Shaping a nanobody against a MazG-like nucleotide pyrophosphohydrolase

The target, a MazG-like nucleotide pyrophosphohydrolase from Caudoviricetes, has this sequence: MNTNEHLLLDIENTANTLRNYLEEAERNAKRTLEAMSAGKYINTTGFGALGHQLPFDLAVTTERLAGLVKMAQLAGLTEEQIQTAYENGAIGMSARFERDRRAAEEA

The starting nanobody has this one: QVQLVESGGGLVQPRGSLRLSCAASGFTLRIYRMSWYRQAPGKEREMVSTISPLIGSTNYSDSVKGRFTISRDNAKNTVYLHMNSLKPEDTAVYYCNAEWGSRSPWGQGTQVTVSS

Backbone model:
Amino acid sequence: MNTNEHLLLDIENTANTLRNYLEEAERNAKRTLEAMSAGKYINTTGFGALGHQLPFDLAVTTERLAGLVKMAQLAGLTEEQIQTAYENGAIGMSARFERDRRAAEEA
Amino acid sequence: QVQLVESGGGLVQPRGSLRLSCAASGFTLRIYRMSWYRQAPGKEREMVSTISPLIGSTNYSDSVKGRFTISRDNAKNTVYLHMNSLKPEDTAVYYCNAEWGSRSPWGQGTQVTVSS
């Protein structure tokens, strides 16, 4: 795999990591809202292992992704190539697999 | 959860200017494809302008190109629509939209009225 292919893969993987952190944040918020609606004490000890670090993990992952995008631009990769890698990471493996399966069936 | 709040709409005379704002809360806007749409009475909602995530490449509908400018301020987590040379046909409710993965939240809209 050449350097440009590594950059695109790194963008995809980093976007997928960002997706996973955003989903964790959503699960934590949903559990909190459900507890509040039920009048229950809010206890965050059951949040995921990265719950207390999550704001920092989101920020760091976003900055890494921005840096990878900049490197890809400087390497001459097109906006379409970069955006495709970003989108593939953002939709996750299960959704990407289903999209590709449906596209193959239509061909 | 991303929440979007538009502001800055109002009544303006033809050839006037307005700046619309779309403030985001929850997550950083710059990872989203941010767009402005508008819907005039009796018409379908139409795209006005978009700014790509991270790179920040802008696109405009033909009807607003050269008159409107989309911009993003990451420090304020806000997207703007700078509208110049306004015409009565620009009268509409303007909506902010964010797209990321399968998510596509919308704001509640802000009214722009250009008096004839």

The site is helical, with hydrophobic target residues such as Leu18, Leu22, Leu58, Val69 and Tyr86 alongside the acidic Glu26, Glu63, Glu79 and Glu87. All three binder loops, CDR1, CDR2 and CDR3, reach it. Numbering runs sequentially along each chain and follows no antibody scheme.

Every structure and binding outcome here is a computer prediction rather than a measurement. Each variant makes one change to the incumbent, the best design so far, and is compared with it.

Q: The binder's Ile55, in CDR2, rests against target Val69, Glu79 and Ile82. What does p.Ile55Leu do?

A: Predicted affinity decreases sharply, and the starting design stays. No reliable pose emerges, so contacts cannot explain the loss. Leucine is equally large but branches farther from the backbone, which suggests that shape matters here.

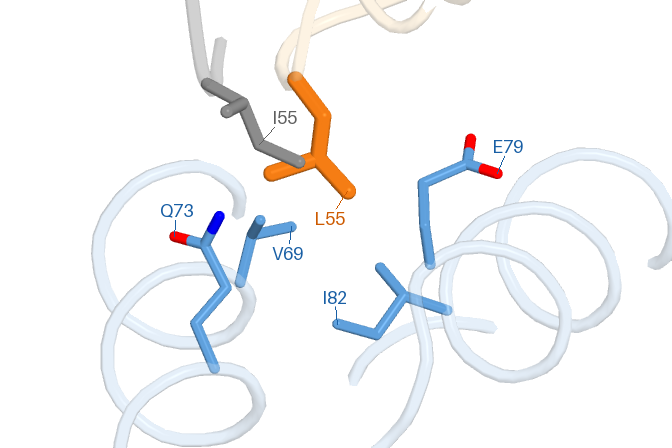
The p.Ile55Leu change near target Val69, Glu79 and Ile82, with the old side chain gray, the new one orange and target residues blue. Throughout, dashed lines are the polar contacts of just the one model drawn; the text counts only contacts that most of the models share.

Q: In CDR1, Phe27 lies on target Leu22 and Leu58. How does p.Phe27Tyr fare?

A: It comes out ahead in the prediction and becomes the incumbent. Tyr27 touches the same leucines, while binder Arg33 gains a hydrogen bond to target Gln83. The ring preserves the hydrophobic packing and adds a hydroxyl, though these contacts do not clearly account for the gain.

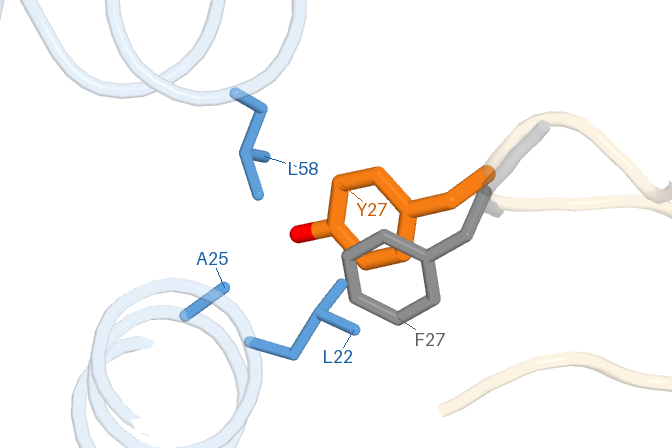
The p.Phe27Tyr change beside target Leu22, Ala25 and Leu58.

Q: Leu54, in CDR2, contacts target Leu65, Ala66 and Tyr86. What follows from p.Leu54Phe?

A: The modelled interaction gets stronger, and the change is carried forward. Phe54 keeps those partners and also reaches target Thr62 and Val69, while binder Ile55 re-establishes contact with Ile82. The broader ring probably covers this largely nonpolar patch more fully.

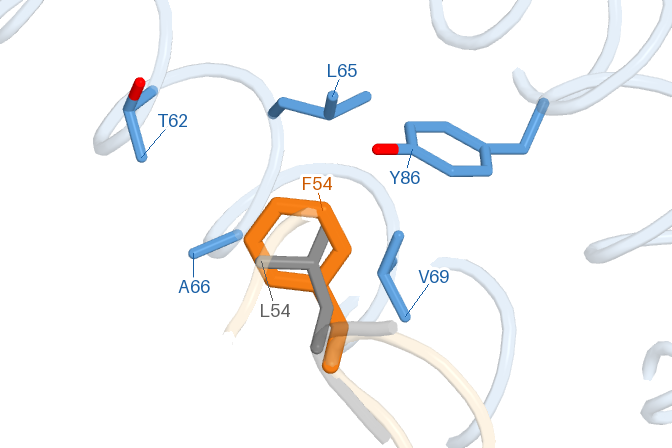
The p.Leu54Phe change among target Thr62, Leu65, Ala66, Val69 and Tyr86.

Q: Arg33, in CDR1, forms a salt bridge with target Glu87. What happens with p.Arg33Ile?

A: This variant is expected to be a much weaker binder and is dropped. Ile33 touches Glu87 but cannot pair with its charge. Binder Ser52 and Trp100 lose their hydrogen bonds to target Glu79 and Tyr86, respectively, and binder Pro53 leaves Gln83. The salt bridge may help position the whole interface.

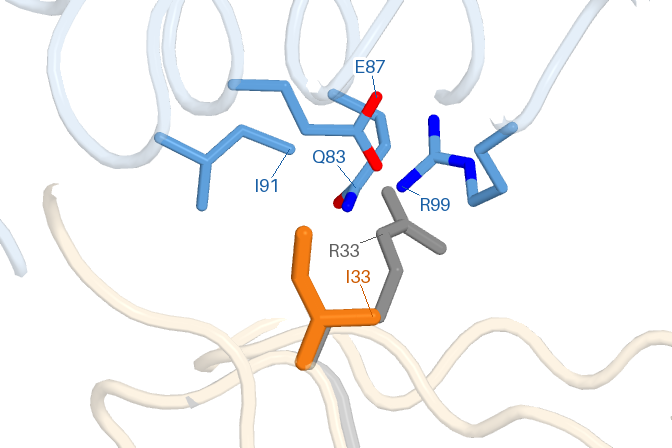
The p.Arg33Ile change near target Gln83 and Glu87, with the incumbent superimposed on the variant.

Q: Trp100, in CDR3, sits against target Leu18, Arg19, Leu22, Tyr86 and Ala90, and hydrogen-bonds to Tyr86. Where does p.Trp100Phe land?

A: It outperforms the incumbent in silico and replaces it. Phe100 retains the packing partners, although it has no ring nitrogen to make the hydrogen bond. That bond appears dispensable, and the smaller ring may settle more comfortably between the helices.

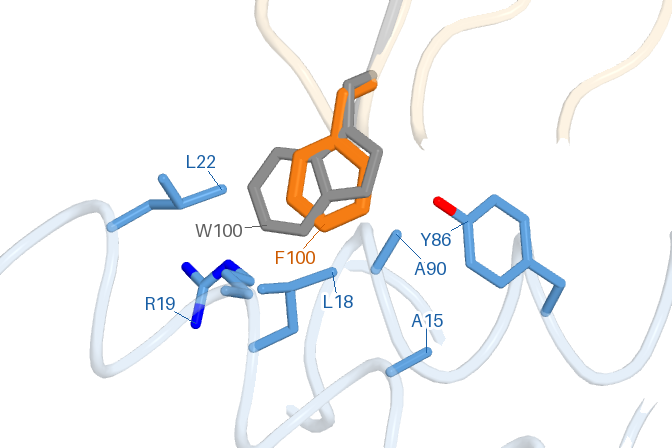
The p.Trp100Phe change among target Leu18, Arg19, Leu22, Tyr86 and Ala90.

Q: Arg30, in CDR1, makes a salt bridge with target Glu63. What is the effect of p.Arg30Val?

A: Predicted affinity is about the same, so the incumbent stands. Val30 only grazes target Thr62, and the bridge is gone. Perhaps this ion pair is worth little more than the interactions with water that it replaces.

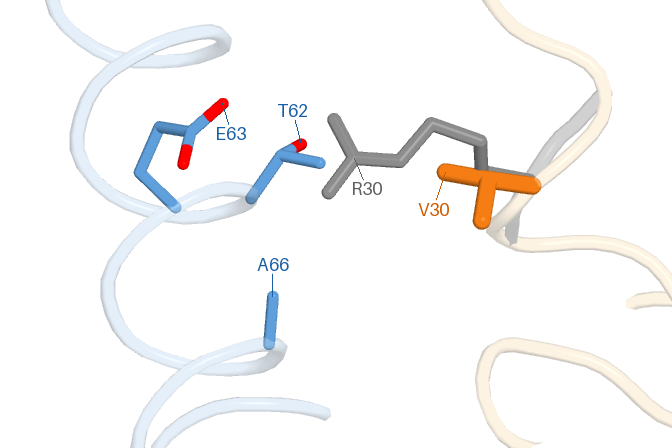
The p.Arg30Val change near target Thr62, Glu63 and Ala66.

Q: Gly101, in CDR3, lightly brushes target Ala90 and Ile91. How does p.Gly101Leu compare?

A: It comes out far behind in the prediction and is discarded. Leu101 packs against target Arg19, Ala90 and Ile91, but binder Ser52 loses its hydrogen bond to Glu79. The added bulk may lever the nanobody out of position, or the loop may need glycine's backbone freedom.

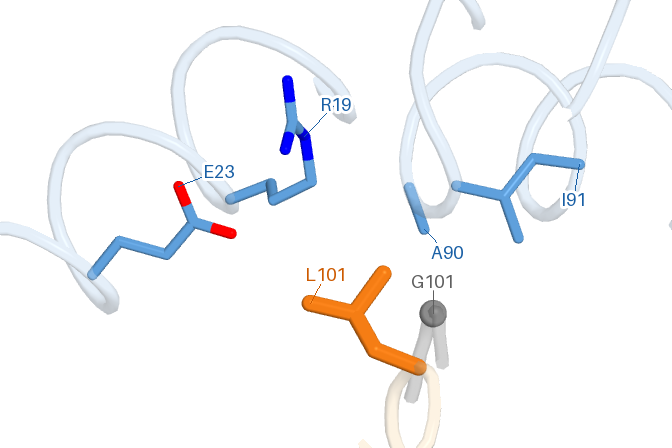
The p.Gly101Leu change near target Arg19, Ala90 and Ile91.

Q: Ile31, in CDR1, touches target Leu18 and makes a backbone hydrogen bond to Tyr86. What comes of p.Ile31Ala?

A: The modelled interaction gets much weaker, and Ile31 stays. Ala31 keeps the backbone bond but no longer reaches Leu18. Binder Tyr27 also loses a hydrogen bond that it makes in the incumbent to the backbone of target Leu58. A methyl group seems too small to fill this hydrophobic space and support the loop.

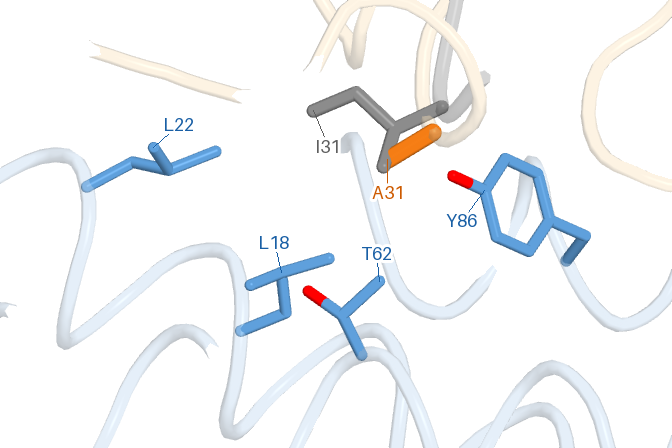
The p.Ile31Ala change beside target Leu18, Leu22 and Tyr86.

Q: In the incumbent, Ile55 contacts target Val69, Gln73, Glu79 and Ile82. What about p.Ile55Arg?

A: The variant underperforms in silico and is set aside. Arg55 merely skims Gln73 and forms no salt bridge with Glu79. A long, charged side chain apparently cannot reproduce isoleucine's compact fit.

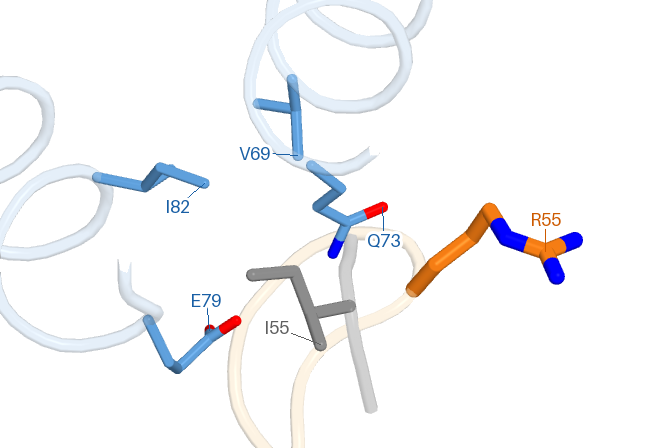
The p.Ile55Arg change near target Val69, Gln73, Glu79 and Ile82.

Q: Back at Ile31, with its contact to target Leu18 and backbone bond to Tyr86, what does p.Ile31Val bring?

A: The two designs are roughly level in the prediction, and the incumbent is retained. Val31 preserves both interactions. Like isoleucine, valine branches at its first side-chain carbon, and it seems to supply enough of the bulk that alanine lacks.

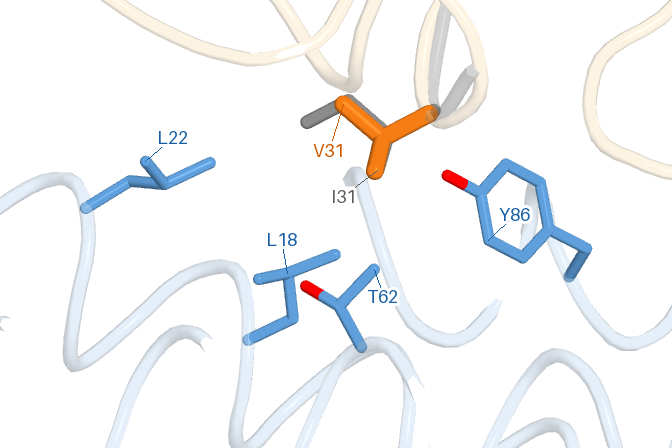
The p.Ile31Val change beside target Leu18, Leu22 and Tyr86.

Q: How does p.Ile55His fare in the spot where isoleucine meets target Val69, Gln73, Glu79 and Ile82?

A: A far weaker binder is expected, so Ile55 remains. The nanobody shifts, His55 finds no consistent partner, and binder Ser52 and Ser57 both lose their hydrogen bonds to Glu79. A flat, polar ring seems a poor match. Taken with leucine and arginine, this suggests that CDR2 depends on isoleucine's particular shape.

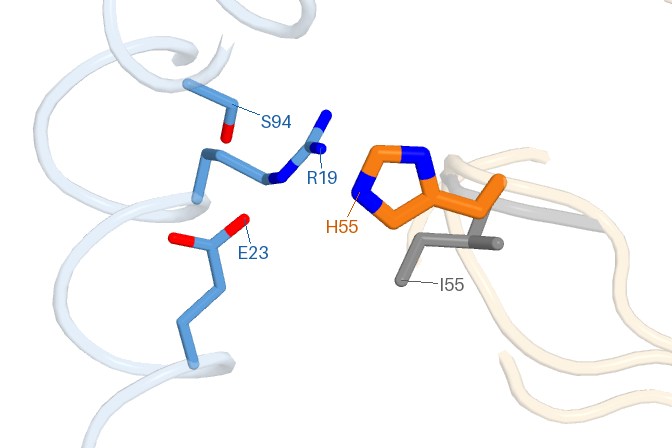
The p.Ile55His change with target Arg19, Glu23 and Ser94, and the incumbent superimposed on the variant.

Q: Arg33 now hydrogen-bonds to target Gln83 as well as pairing with Glu87. What results from p.Arg33His?

A: Predicted affinity decreases, and the change is not kept. His33 makes only glancing contact with Glu87, and binder Arg103 loses its salt bridge to target Glu26. Histidine is shorter and usually uncharged, so, like isoleucine, it probably lacks the reach and charge that suit this position.

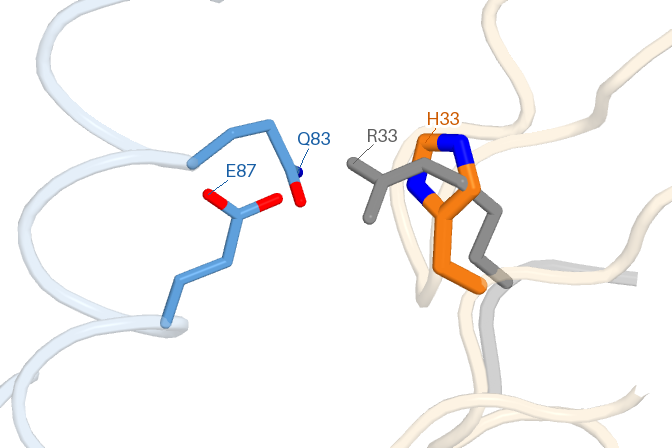
The p.Arg33His change beside target Gln83 and Glu87.

Q: Ser57, in CDR2, hydrogen-bonds to target Glu79. How does p.Ser57Thr perform?

A: It performs about equally in silico, leaving the incumbent in place. Thr57 keeps the bond through its own hydroxyl and also packs against Glu79. There seems to be room for the extra methyl group, but little reward for it.

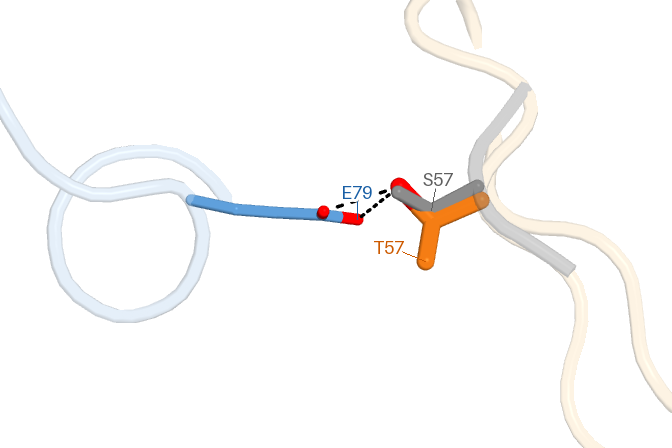
The p.Ser57Thr change beside target Glu79.

Q: Arg103, in CDR3, forms a salt bridge with target Glu26. What does p.Arg103Asp do?

A: The modelled interaction is essentially unchanged, and Arg103 stays. Asp103 puts a negative charge close to Glu26, which would ordinarily repel. The contacts do not explain this tolerance, though water may screen the charges.

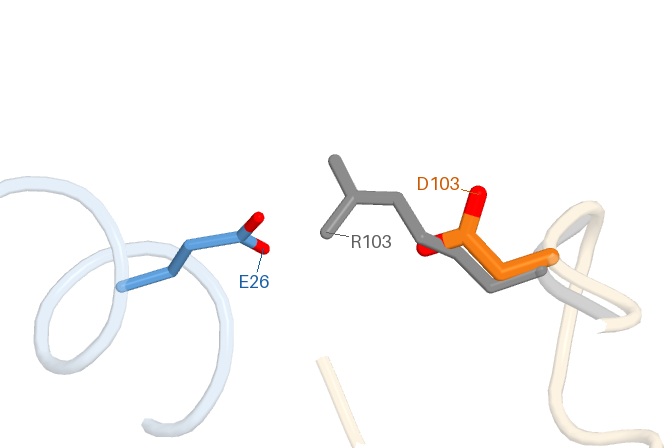
The p.Arg103Asp change beside target Glu26.

Q: Ile31 still leans on target Leu18 and bonds to Tyr86 through its backbone. What happens with p.Ile31Pro?

A: The variant comes out behind in the prediction and is not adopted. Pro31 keeps both interactions, but binder Tyr27 loses its packing against target Leu22 and its hydrogen bonds to Thr62 and the Leu58 backbone. Binder Arg30 now touches Thr62, and binder Arg103 meets Leu22 while approaching the like-charged target Arg19. Proline's rigid ring probably reshapes CDR1, so reaching Leu18 is not sufficient.

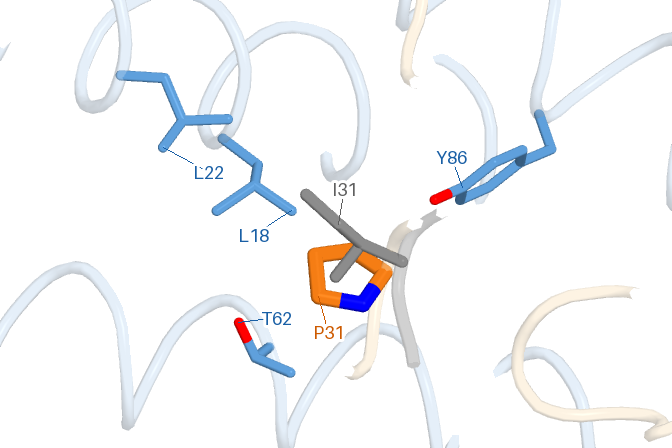
The p.Ile31Pro change near target Leu18, Leu22, Thr62 and Tyr86.

Q: Given Ser57's hydrogen bond to target Glu79, where does p.Ser57Gly land?

A: Predicted affinity hardly moves, and the incumbent holds. Gly57 has no hydroxyl and only brushes Glu79. Since serine, threonine and glycine fare alike, this bond probably contributes little.

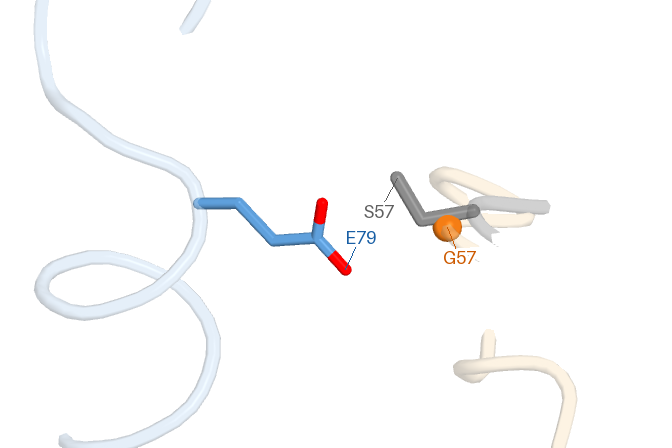
The p.Ser57Gly change beside target Glu79.

The best design overall carries p.Phe27Tyr, p.Leu54Phe and p.Trp100Phe. Its interface is modelled with confidence, and it is expected to be a much stronger binder than the starting nanobody.

Its sequence is: QVQLVESGGGLVQPRGSLRLSCAASGYTLRIYRMSWYRQAPGKEREMVSTISPFIGSTNYSDSVKGRFTISRDNAKNTVYLHMNSLKPEDTAVYYCNAEFGSRSPWGQGTQVTVSS

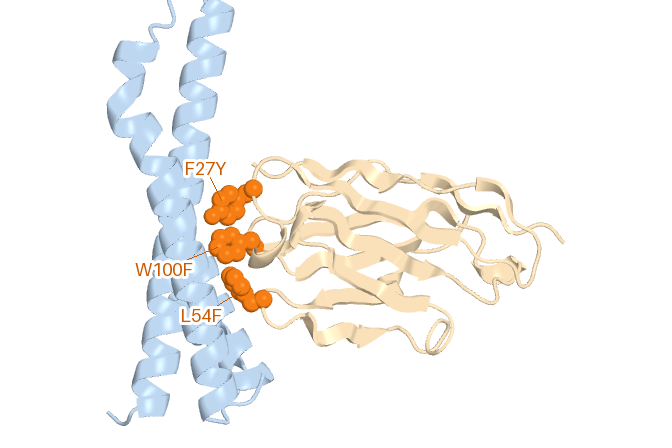
The whole final complex, with the target pale blue, the binder pale orange and the side chains that differ from the start as orange spheres.

For this target, the predictions favor well-fitted aromatic rings in all three binder loops. Tyr27 covers target Leu22 and Leu58 and hydrogen-bonds to Thr62 and the Leu58 backbone. Phe54 spans the patch from target Thr62 to Val69 together with Tyr86, and Phe100 lies among target Leu18, Arg19, Leu22, Tyr86 and Ala90.

They also favor isoleucine at binder position 55 against target Val69 and Ile82, isoleucine or valine at 31 against Leu18, arginine at 33 facing Gln83 and Glu87, and glycine at 101. The polar contacts at binder positions 30, 57 and 103 appear individually dispensable. The substitutions to avoid, on these predictions, are leucine, arginine or histidine at 55, alanine or proline at 31, isoleucine or histidine at 33, and the bulk of leucine at 101.